# Design review: a nanobody against 30S ribosomal protein S30

The target was 30S ribosomal protein S30 from Chloroflexota.

Target sequence: MTDEMPFEFEFHNEIDNLDDGLRDRAEERLVRLTKGHQDLIGASISLEPLVRAETVFLYRARVVAYVRPRNIVGVEKADTPEGALKGALDAVERQLRAKRDALHKPWERPDSGREAREQGGEVE

Starting nanobody, numbered sequentially along its chain: DVQLQASGGGSVQAGGSLRLSCVASQNVEDFILLGWYRQVPGSQRERVALILHGIPSYAGSVEGRFTISRDNAKNSIYLQMNNLKPEDSAVYYCRAIYEGTYWGQGTQVTVSS

Computed backbone of the complex, before any changes:
């Protein structure tokens, strides 16, 4: 039973001269996570430089995956935009896998409201 | 490895129609995502129309005017573009996501007033 939903994808970049391929690879990875499932219906990605003493010192990526009933958030900092984005996507994928596994094995599901899965940050 | 061949671009007056075609080197039935993107110089490539798990969706700016479809027997996807506007002028790219992401070469669409 499949709902008719478009896959929403937003990519908000604050980093100058970012490689367009990074956006394409992030979208591809998220789309591939939909295979065999109907829970992931979109995502929003934010990339920004972190500045210390007027110098870019790290990068931060925030990935919000639109998953019913609650969004999943991954946040990562790294010394490259690619590393930050990879880490944030890794975090989203881990949380999504855990959520899917709990639904398939209800006898092993943690209590509702388990805090560990919601530690990835805030939903905006 | 998947190869995509896009065609059907051209010049047309505002209000006119064009049909873009994209032929894949293998069966398109198994692809997770098939779609059309467009890009004007100096801007990011934007999503126009997608088929995700067989379900079409459209950017708001083209909904009601553009129709994406596929023909599994011909390993092809199409974009029927009706009531074209000058703001639809762009290079159009087809895309497939399967075990990787694959792009066709661009095809130029130019809509004059």
């Amino acid at each position: 039973m499949t709902d008719e939903m478009p896959f929403e994808f937003e990519f908000h970049n604050e980093i100058d001269n970012l490689d367009d391929g990074l956006r394409d690879r992030a979208e591809e990875r998220l789309v591939r996570l939909t295979k065999g499932h109907q829970d992931l219906i979109g995502a929003s990605i934010s990339l920004e430089p972190l500045v210390r003493a007027e110098t870019v010192f790290l990068y931060r990526a925030r990935v919000v995956a639109y998953v019913r009933p609650r969004n999943i958030v991954g946040v990562e900092k790294a010394d490259t935009p690619e590393g930050a984005l990879k880490g944030a996507l890794d975090a989203v994928e881990r949380q999504l896998r855990a959520k899917r596994d709990a639904l398939h094995k209800p006898w092993e599901r943690p209590d509702s409201g388990r805090e560990a899965r919601e530690q990835g940050g805030e939903v905006e | 490895d998947v190869q995509l061949q896009a065609s059907g671009g051209g010049s047309v007056q505002a209000g006119g129609s064009l049909r873009l075609s994209c032929v894949a080197s293998q069966n398109v039935e198994d692809f997770i995502l098939l779609g059309w993107y467009r890009q004007v110089p100096g801007s990011q490539r934007e999503r126009v129309a997608l088929i995700l798990h067989g379900i079409p969706s459209y950017a708001g700016s083209v909904e009601g005017r553009f129709t994406i479809s596929r023909d599994n027997a011909k390993n092809s996807i199409y974009l029927q573009m009706n009531n074209l506007k000058p703001e639809d002028s762009a290079v159009y790219y087809c895309r497939a996501i399967y075990e990787g992401t694959y792009w066709g070469q661009g095809t130029q669409v130019t809509v004059s007033s």

All complexes described here were computer models, and every binding outcome was predicted from them rather than measured.

## Round 1: Ile55 to Asn, Glu99 to Gln and Gly100 to Arg

The model suggested that changing the binder's Ile55 to Asn, Glu99 to Gln and Gly100 to Arg severely hindered recognition of the target. In the starting design, Ile55 in CDR2 rested against target Glu4. In CDR3, Glu99 grazed target Glu28 and Arg32, and Gly100 grazed Glu28. The variant could not be placed reliably on the target, and no single substitution could be blamed. The starting design remained the parent, the best design so far and the basis for the next round.

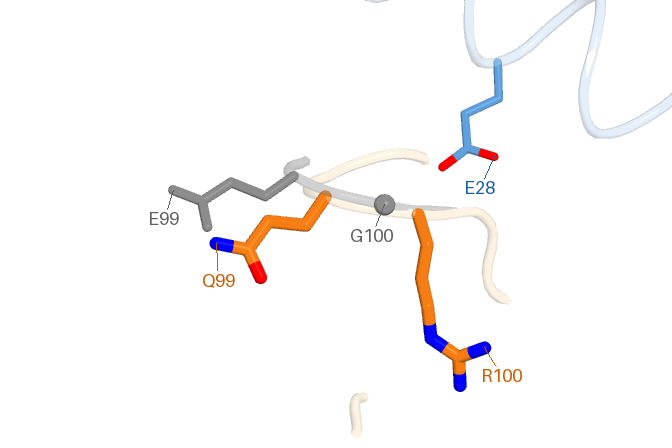
Glu99 to Gln and Gly100 to Arg beside target Glu28, with old side chains in gray, new ones in orange and target residues in blue. Here and below, any dashes link polar atoms that lie close in one sampled model; some don't hold up in repeat predictions, and the text doesn't count them.

## Round 2: Ile55 to Arg

When the binder took on Ile55 to Arg alone, its predicted engagement with the target was greatly impaired. Isoleucine had offered target Glu4 a compact, nonpolar surface, whereas the arginine variant had no dependable binding mode. A positive charge might have seemed a natural partner for this acidic stretch, but the result suggested that shape mattered more here. The parent was kept.

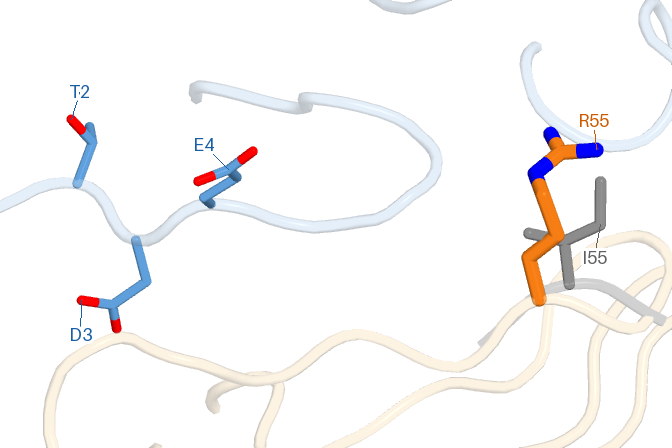
Ile55 to Arg, shown with target Thr2, Asp3 and Glu4.

## Round 3: His53 to Asp

Modelled with the target, the His53 to Asp variant appeared to be a far weaker binder. His53 in CDR2 had both hydrogen-bonded to target Thr34 and packed against it. Aspartate is shorter, negatively charged and normally unable to donate a side-chain hydrogen bond, any of which could explain why no convincing complex emerged. Histidine stayed.

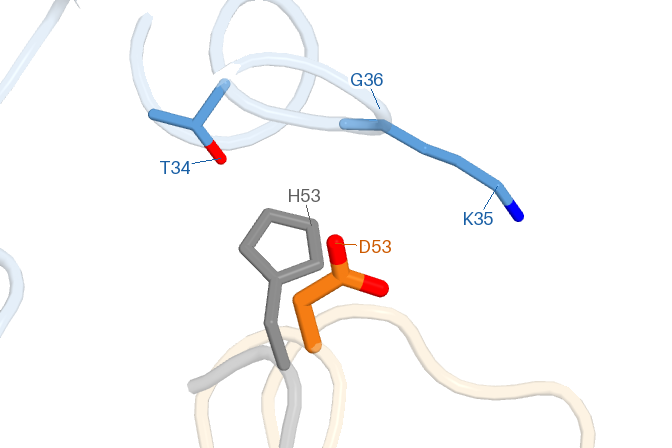
His53 to Asp, shown with target Thr34, Lys35 and Gly36.

## Round 4: Ile97 to Pro

With Ile97 to Pro, computed affinity for the target worsened sharply. Ile97 in CDR3 had lain against Glu28 and Val31 on the target helix, and the variant's position was uncertain. Proline removes the branched side chain and also constrains the backbone, so it may have cost both the packing and the shape of the loop. The substitution was dropped.

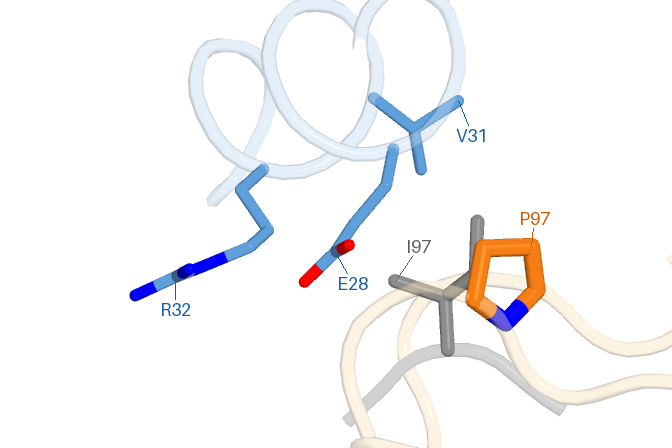
Ile97 to Pro, overlaid on the parent's pose beside target Glu28, Val31 and Arg32.

## Round 5: Leu33 to Trp

The model suggested that Leu33 to Trp enhanced recognition of the target. Leucine at this CDR1 position had packed against target Val31, and the larger indole kept that contact while reaching target Phe7, plausibly covering more of this hydrophobic patch.

Other contacts shifted too. Binder Arg47 gained a hydrogen bond to the backbone of target Pro6, binder Leu50 settled against the same proline, and the backbone of binder Gly100 bonded to target Glu28. Binder Tyr37 lost its hydrogen bond to target Glu27, and binder Leu52 lost its packing on Phe7. The variant became the parent.

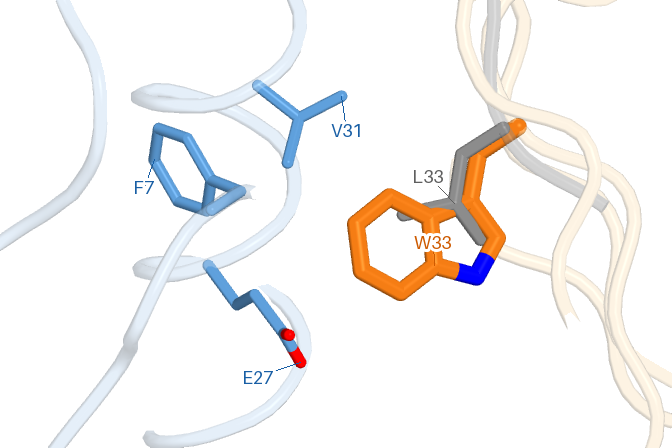
Leu33 to Trp, shown with target Phe7, Glu27 and Val31.

## Round 6: Glu99 to Leu

Once the binder carried Glu99 to Leu, its expected engagement with the target was badly impaired. Glu99 had only brushed target Glu28 and Arg32, yet the leucine variant yielded no trustworthy complex. A hydrophobic group may have been ill suited to these charged neighbours, but such light contacts did not explain so large a loss. The parent was unchanged.

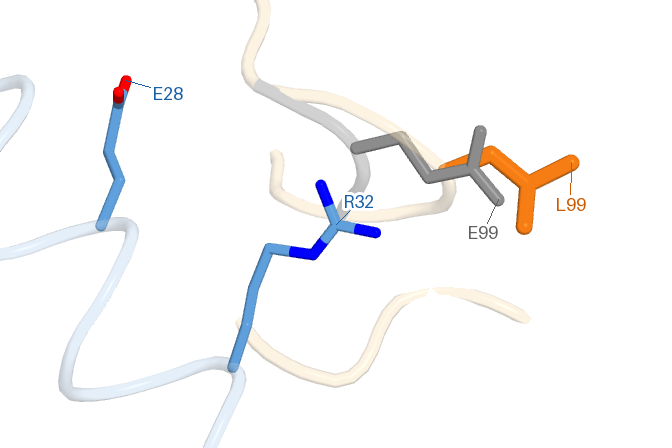
Glu99 to Leu, shown with target Glu28 and Arg32.

## Round 7: Ile32 to Met

The Ile32 to Met variant seemed a much weaker binder in the model. Ile32 in CDR1 had nestled against target Val31, Arg32 and Lys35, and with methionine the binder could not be positioned with confidence. Both residues are hydrophobic, so the site probably depended on isoleucine's stiffer, branched shape. Ile32 was retained.

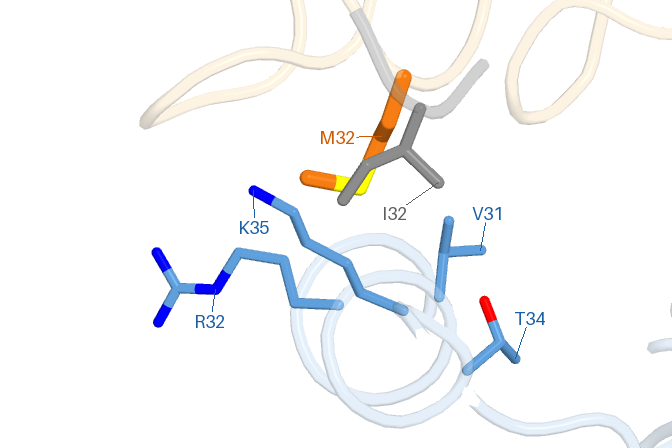
Ile32 to Met, shown with target Val31, Arg32, Thr34 and Lys35.

## Round 8: Arg95 to Ile, Tyr98 to Gln and Thr101 to Tyr

With Arg95 to Ile, Tyr98 to Gln and Thr101 to Tyr, all in CDR3, predicted affinity fell steeply. Arg95 had formed a salt bridge with target Glu27 and a hydrogen bond to the backbone of target Asp24. Thr101 had packed against target Asp24 and Glu28, while Tyr98 only skimmed target Arg32. Isoleucine cannot make arginine's polar contacts, which was one plausible cause, but the variant had no reliable pose and the three effects could not be separated. None was carried forward.

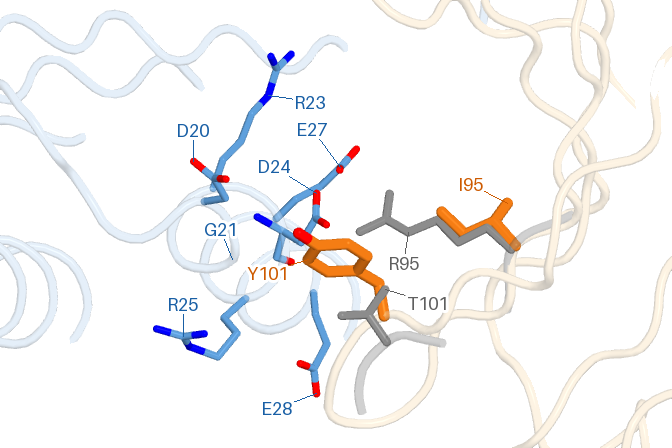
Thr101 to Tyr and Arg95 to Ile, overlaid on the parent's pose near target residues including Asp24, Glu27 and Glu28.

## Round 9: Tyr58 to Arg, Ile97 to Leu and Gly100 to Ile

The model indicated that Tyr58 to Arg, Ile97 to Leu and Gly100 to Ile together strongly hindered recognition. Tyr58 in CDR2 had made marginal contact with target Asp3 and Met5. Ile97 had packed against target Glu28 and Val31, and Gly100 had bonded to Glu28 through its backbone. No credible arrangement replaced these contacts. Reshaping position 97 or crowding position 100 could have disturbed CDR3, though the arginine might also have contributed. The parent stood.

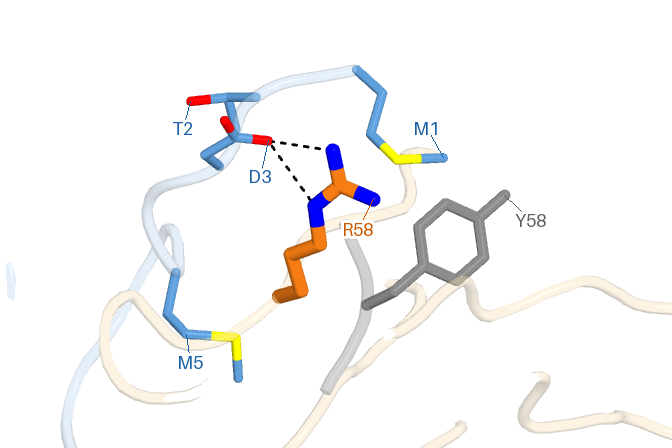
Tyr58 to Arg, shown with target Met1, Thr2, Asp3 and Met5.

## Round 10: Thr101 to Arg

When the binder took on Thr101 to Arg, its modelled engagement was severely impaired. Threonine had sat against target Asp24 and Glu28, but despite those acidic partners, the arginine variant found no well-defined pose. The long side chain may not have fitted so close to the helix. Threonine stayed in the parent.

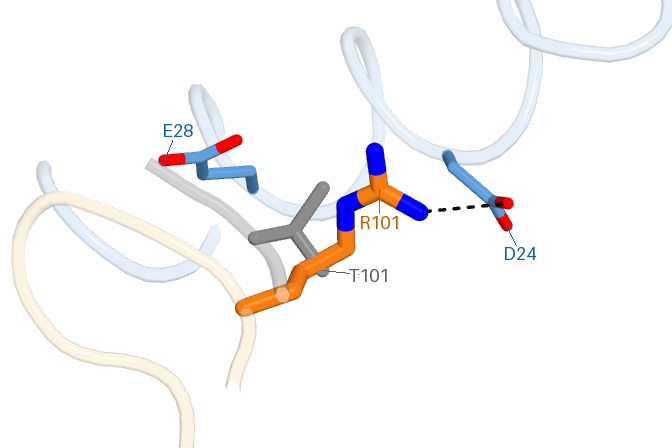
Thr101 to Arg, shown with target Asp24 and Glu28.

## Round 11: Trp33 to Tyr, His53 to Asn and Tyr98 to Leu

Modelled in complex, the variant with Trp33 to Tyr, His53 to Asn and Tyr98 to Leu appeared to be a weaker binder. Tyr33 kept the contact with target Val31 but not with Phe7. Asn53 hydrogen-bonded to the side chain and backbone of target Thr34, without histidine's packing on Thr34 and Lys35. Leu98, like tyrosine, hardly reached target Arg32.

Binder Arg47 also lost its salt bridge to target Glu27, and binder Arg95 its bond to the backbone of target Asp24. Thinner packing and lost polar contacts probably both contributed, though no substitution was isolated. All three were discarded.

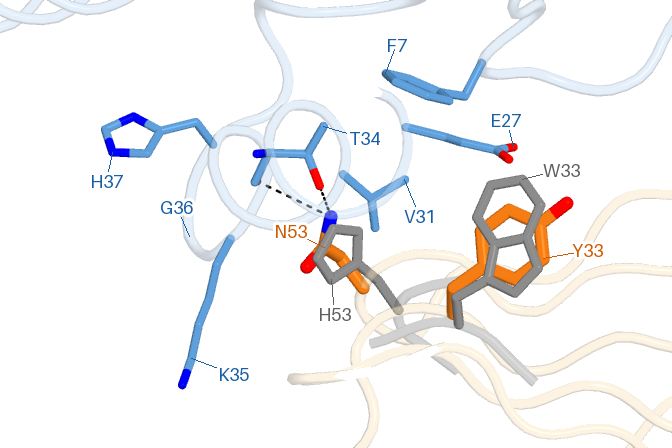
His53 to Asn and Trp33 to Tyr, with target residues including Phe7, Val31, Thr34 and Lys35.

## Round 12: Tyr98 to Gly

With Tyr98 to Gly, computed affinity improved. The tyrosine had scarcely met target Arg32, whereas Gly98 hydrogen-bonded to it through the binder's backbone. Glycine's flexibility may have let CDR3 turn its main chain toward the arginine, apparently outweighing the loss of binder Ile32's packing on that residue. This variant, carrying Trp33 and Gly98, became the parent.

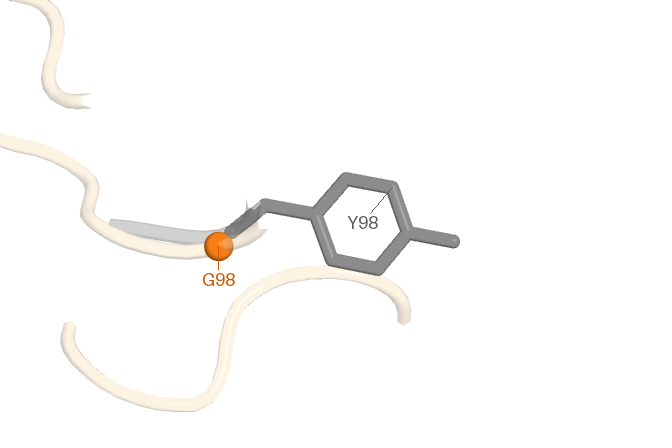
Tyr98 to Gly, with no target residue near enough to be drawn.

## Round 13: Thr101 to Ser

The model suggested that Thr101 to Ser greatly hindered recognition. Serine kept the packing and backbone hydrogen bond with target Glu28 but no longer rested on target Asp24. Binder Arg95 lost a salt bridge to Asp24, and binder Gly100 lost its backbone bond to Glu28. In this parent, threonine's methyl group may have helped seat CDR3 on the helix. The substitution was not adopted.

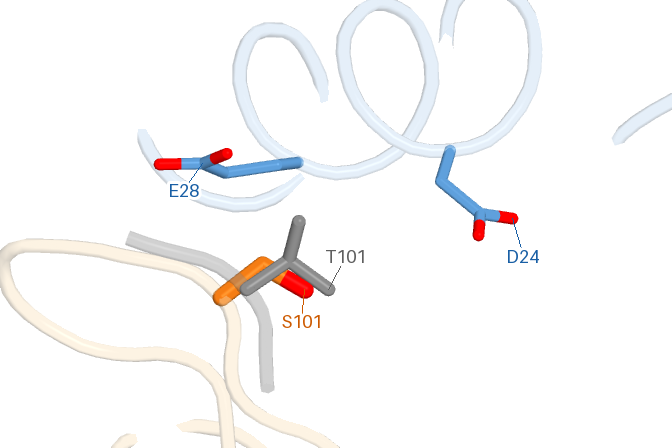
Thr101 to Ser, shown with target Asp24 and Glu28.

## Round 14: Tyr58 to Val

When the binder took on Tyr58 to Val, its predicted engagement was roughly preserved. Tyrosine had grazed target Met5, and valine made similarly faint contact with target Asp3 and Met5, while binder Leu50 lost its packing on Met5. The aromatic ring seemed to contribute little. With no clear gain, the parent was kept.

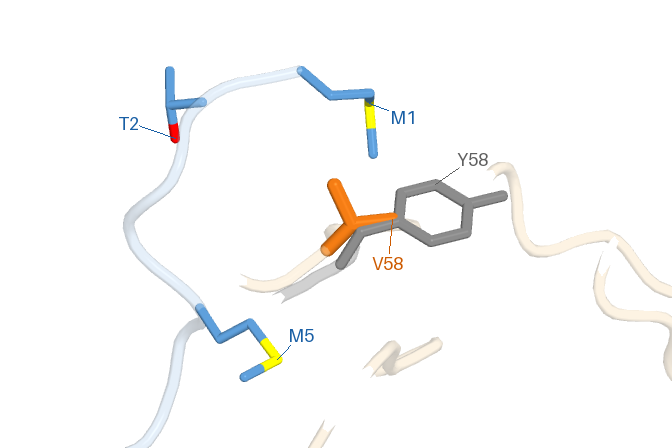
Tyr58 to Val, shown with target Met1, Thr2 and Met5.

## Round 15: Ser57 to Gly, Tyr58 to Val and Thr101 to Ser

The variant combining Ser57 to Gly, Tyr58 to Val and Thr101 to Ser appeared to be a stronger binder in the model. Ser57 in CDR2 had packed against target Pro6, whereas glycine lay loosely along target Thr2 to Pro6. Val58 now made a backbone-to-backbone hydrogen bond with target Asp3. Ser101 kept only the packing on target Glu28.

Binder Trp33 gained packing on target Glu27, binder Tyr37 regained its hydrogen bond to that residue, and the backbone of binder Arg45 bonded to target Arg23. The binder gave up the bonds from Arg47 to target Pro6 and from Gly100 to Glu28, along with the salt bridge from Arg95 to target Asp24.

Alone, Val58 had been neutral and Ser101 very damaging, so the gain seemed to depend on Gly57 or on the combination. Glycine may have freed CDR2 to pair with the target's backbone, but it was never tested alone. All three substitutions entered the parent.

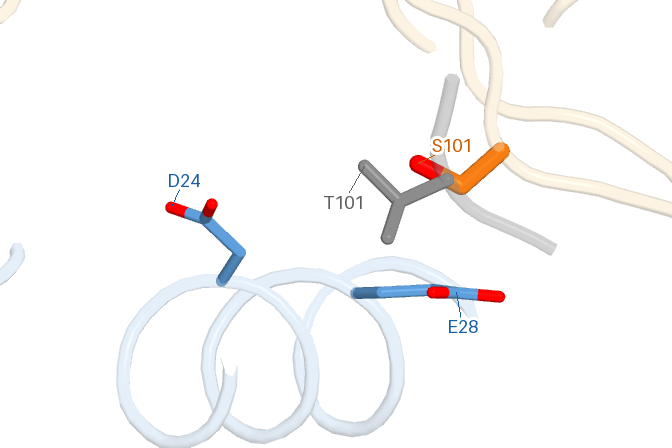
Thr101 to Ser within the triple variant, shown with target Asp24 and Glu28.

## Round 16: Trp33 to Leu

With Trp33 to Leu, a return to the starting residue, predicted affinity improved. Leucine kept target Val31 and gave up target Phe7 and Glu27. Meanwhile binder Ile32 gained packing on target Arg32 and Lys35, and binder His53 gained a hydrogen bond to the backbone of target Thr34. The smaller side chain may have let its neighbours settle closer to the helix. Since the opposite substitution had helped in round 5, the preferred size appeared to depend on the surrounding loops. Leucine was kept.

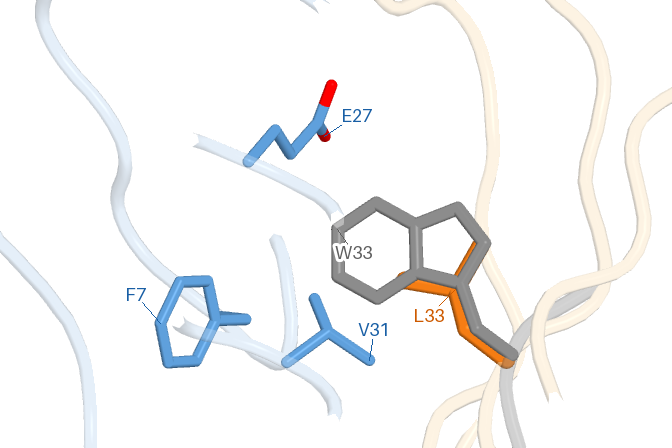
Trp33 to Leu, shown with target Phe7, Glu27 and Val31.

## The final design

Round 16 gave the best design, which had a confidently modelled interface and was predicted to bind far better than the start. Its net substitutions were Ser57 to Gly, Tyr58 to Val, Tyr98 to Gly and Thr101 to Ser.

Final sequence: DVQLQASGGGSVQAGGSLRLSCVASQNVEDFILLGWYRQVPGSQRERVALILHGIPGVAGSVEGRFTISRDNAKNSIYLQMNNLKPEDSAVYYCRAIGEGSYWGQGTQVTVSS

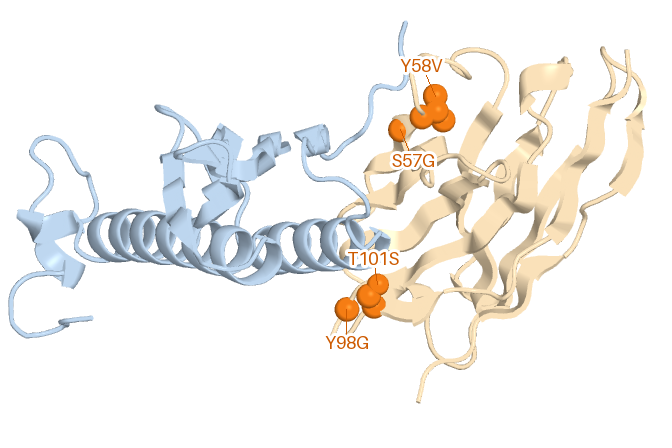
The whole final complex, with the target in pale blue, the binder in pale orange and side chains that differ from the start as orange spheres.

## What this target wants from a binder

Along the target helix, the predictions favored branched hydrophobic residues around Val31, namely binder Ile32 and Ile97, joined at position 33 by leucine or tryptophan according to context. Target Glu27 was held by binder Arg47, Arg95 and Tyr37, and binder Trp103 covered target Asp24. Target Thr34 seemed best served by a side chain that both packed and hydrogen-bonded, as binder His53 did.

Near the target's N-terminus, binder Leu50 and Leu52 supplied nonpolar packing against Met5 to Phe7. Gains also came with smaller loop residues and new backbone hydrogen bonds, from binder Val58 to target Asp3 and from binder Gly98 to target Arg32. Binder position 101 favored a small hydroxyl side chain, with serine succeeding only alongside Gly57 and Val58.

The predictions argued against arginine at binder positions 55 and 101, despite the acidic target residues nearby. They also disfavored methionine at 32, aspartate at 53, proline at 97 and leucine at 99. Overall, they favored close fit and backbone contact over added charge.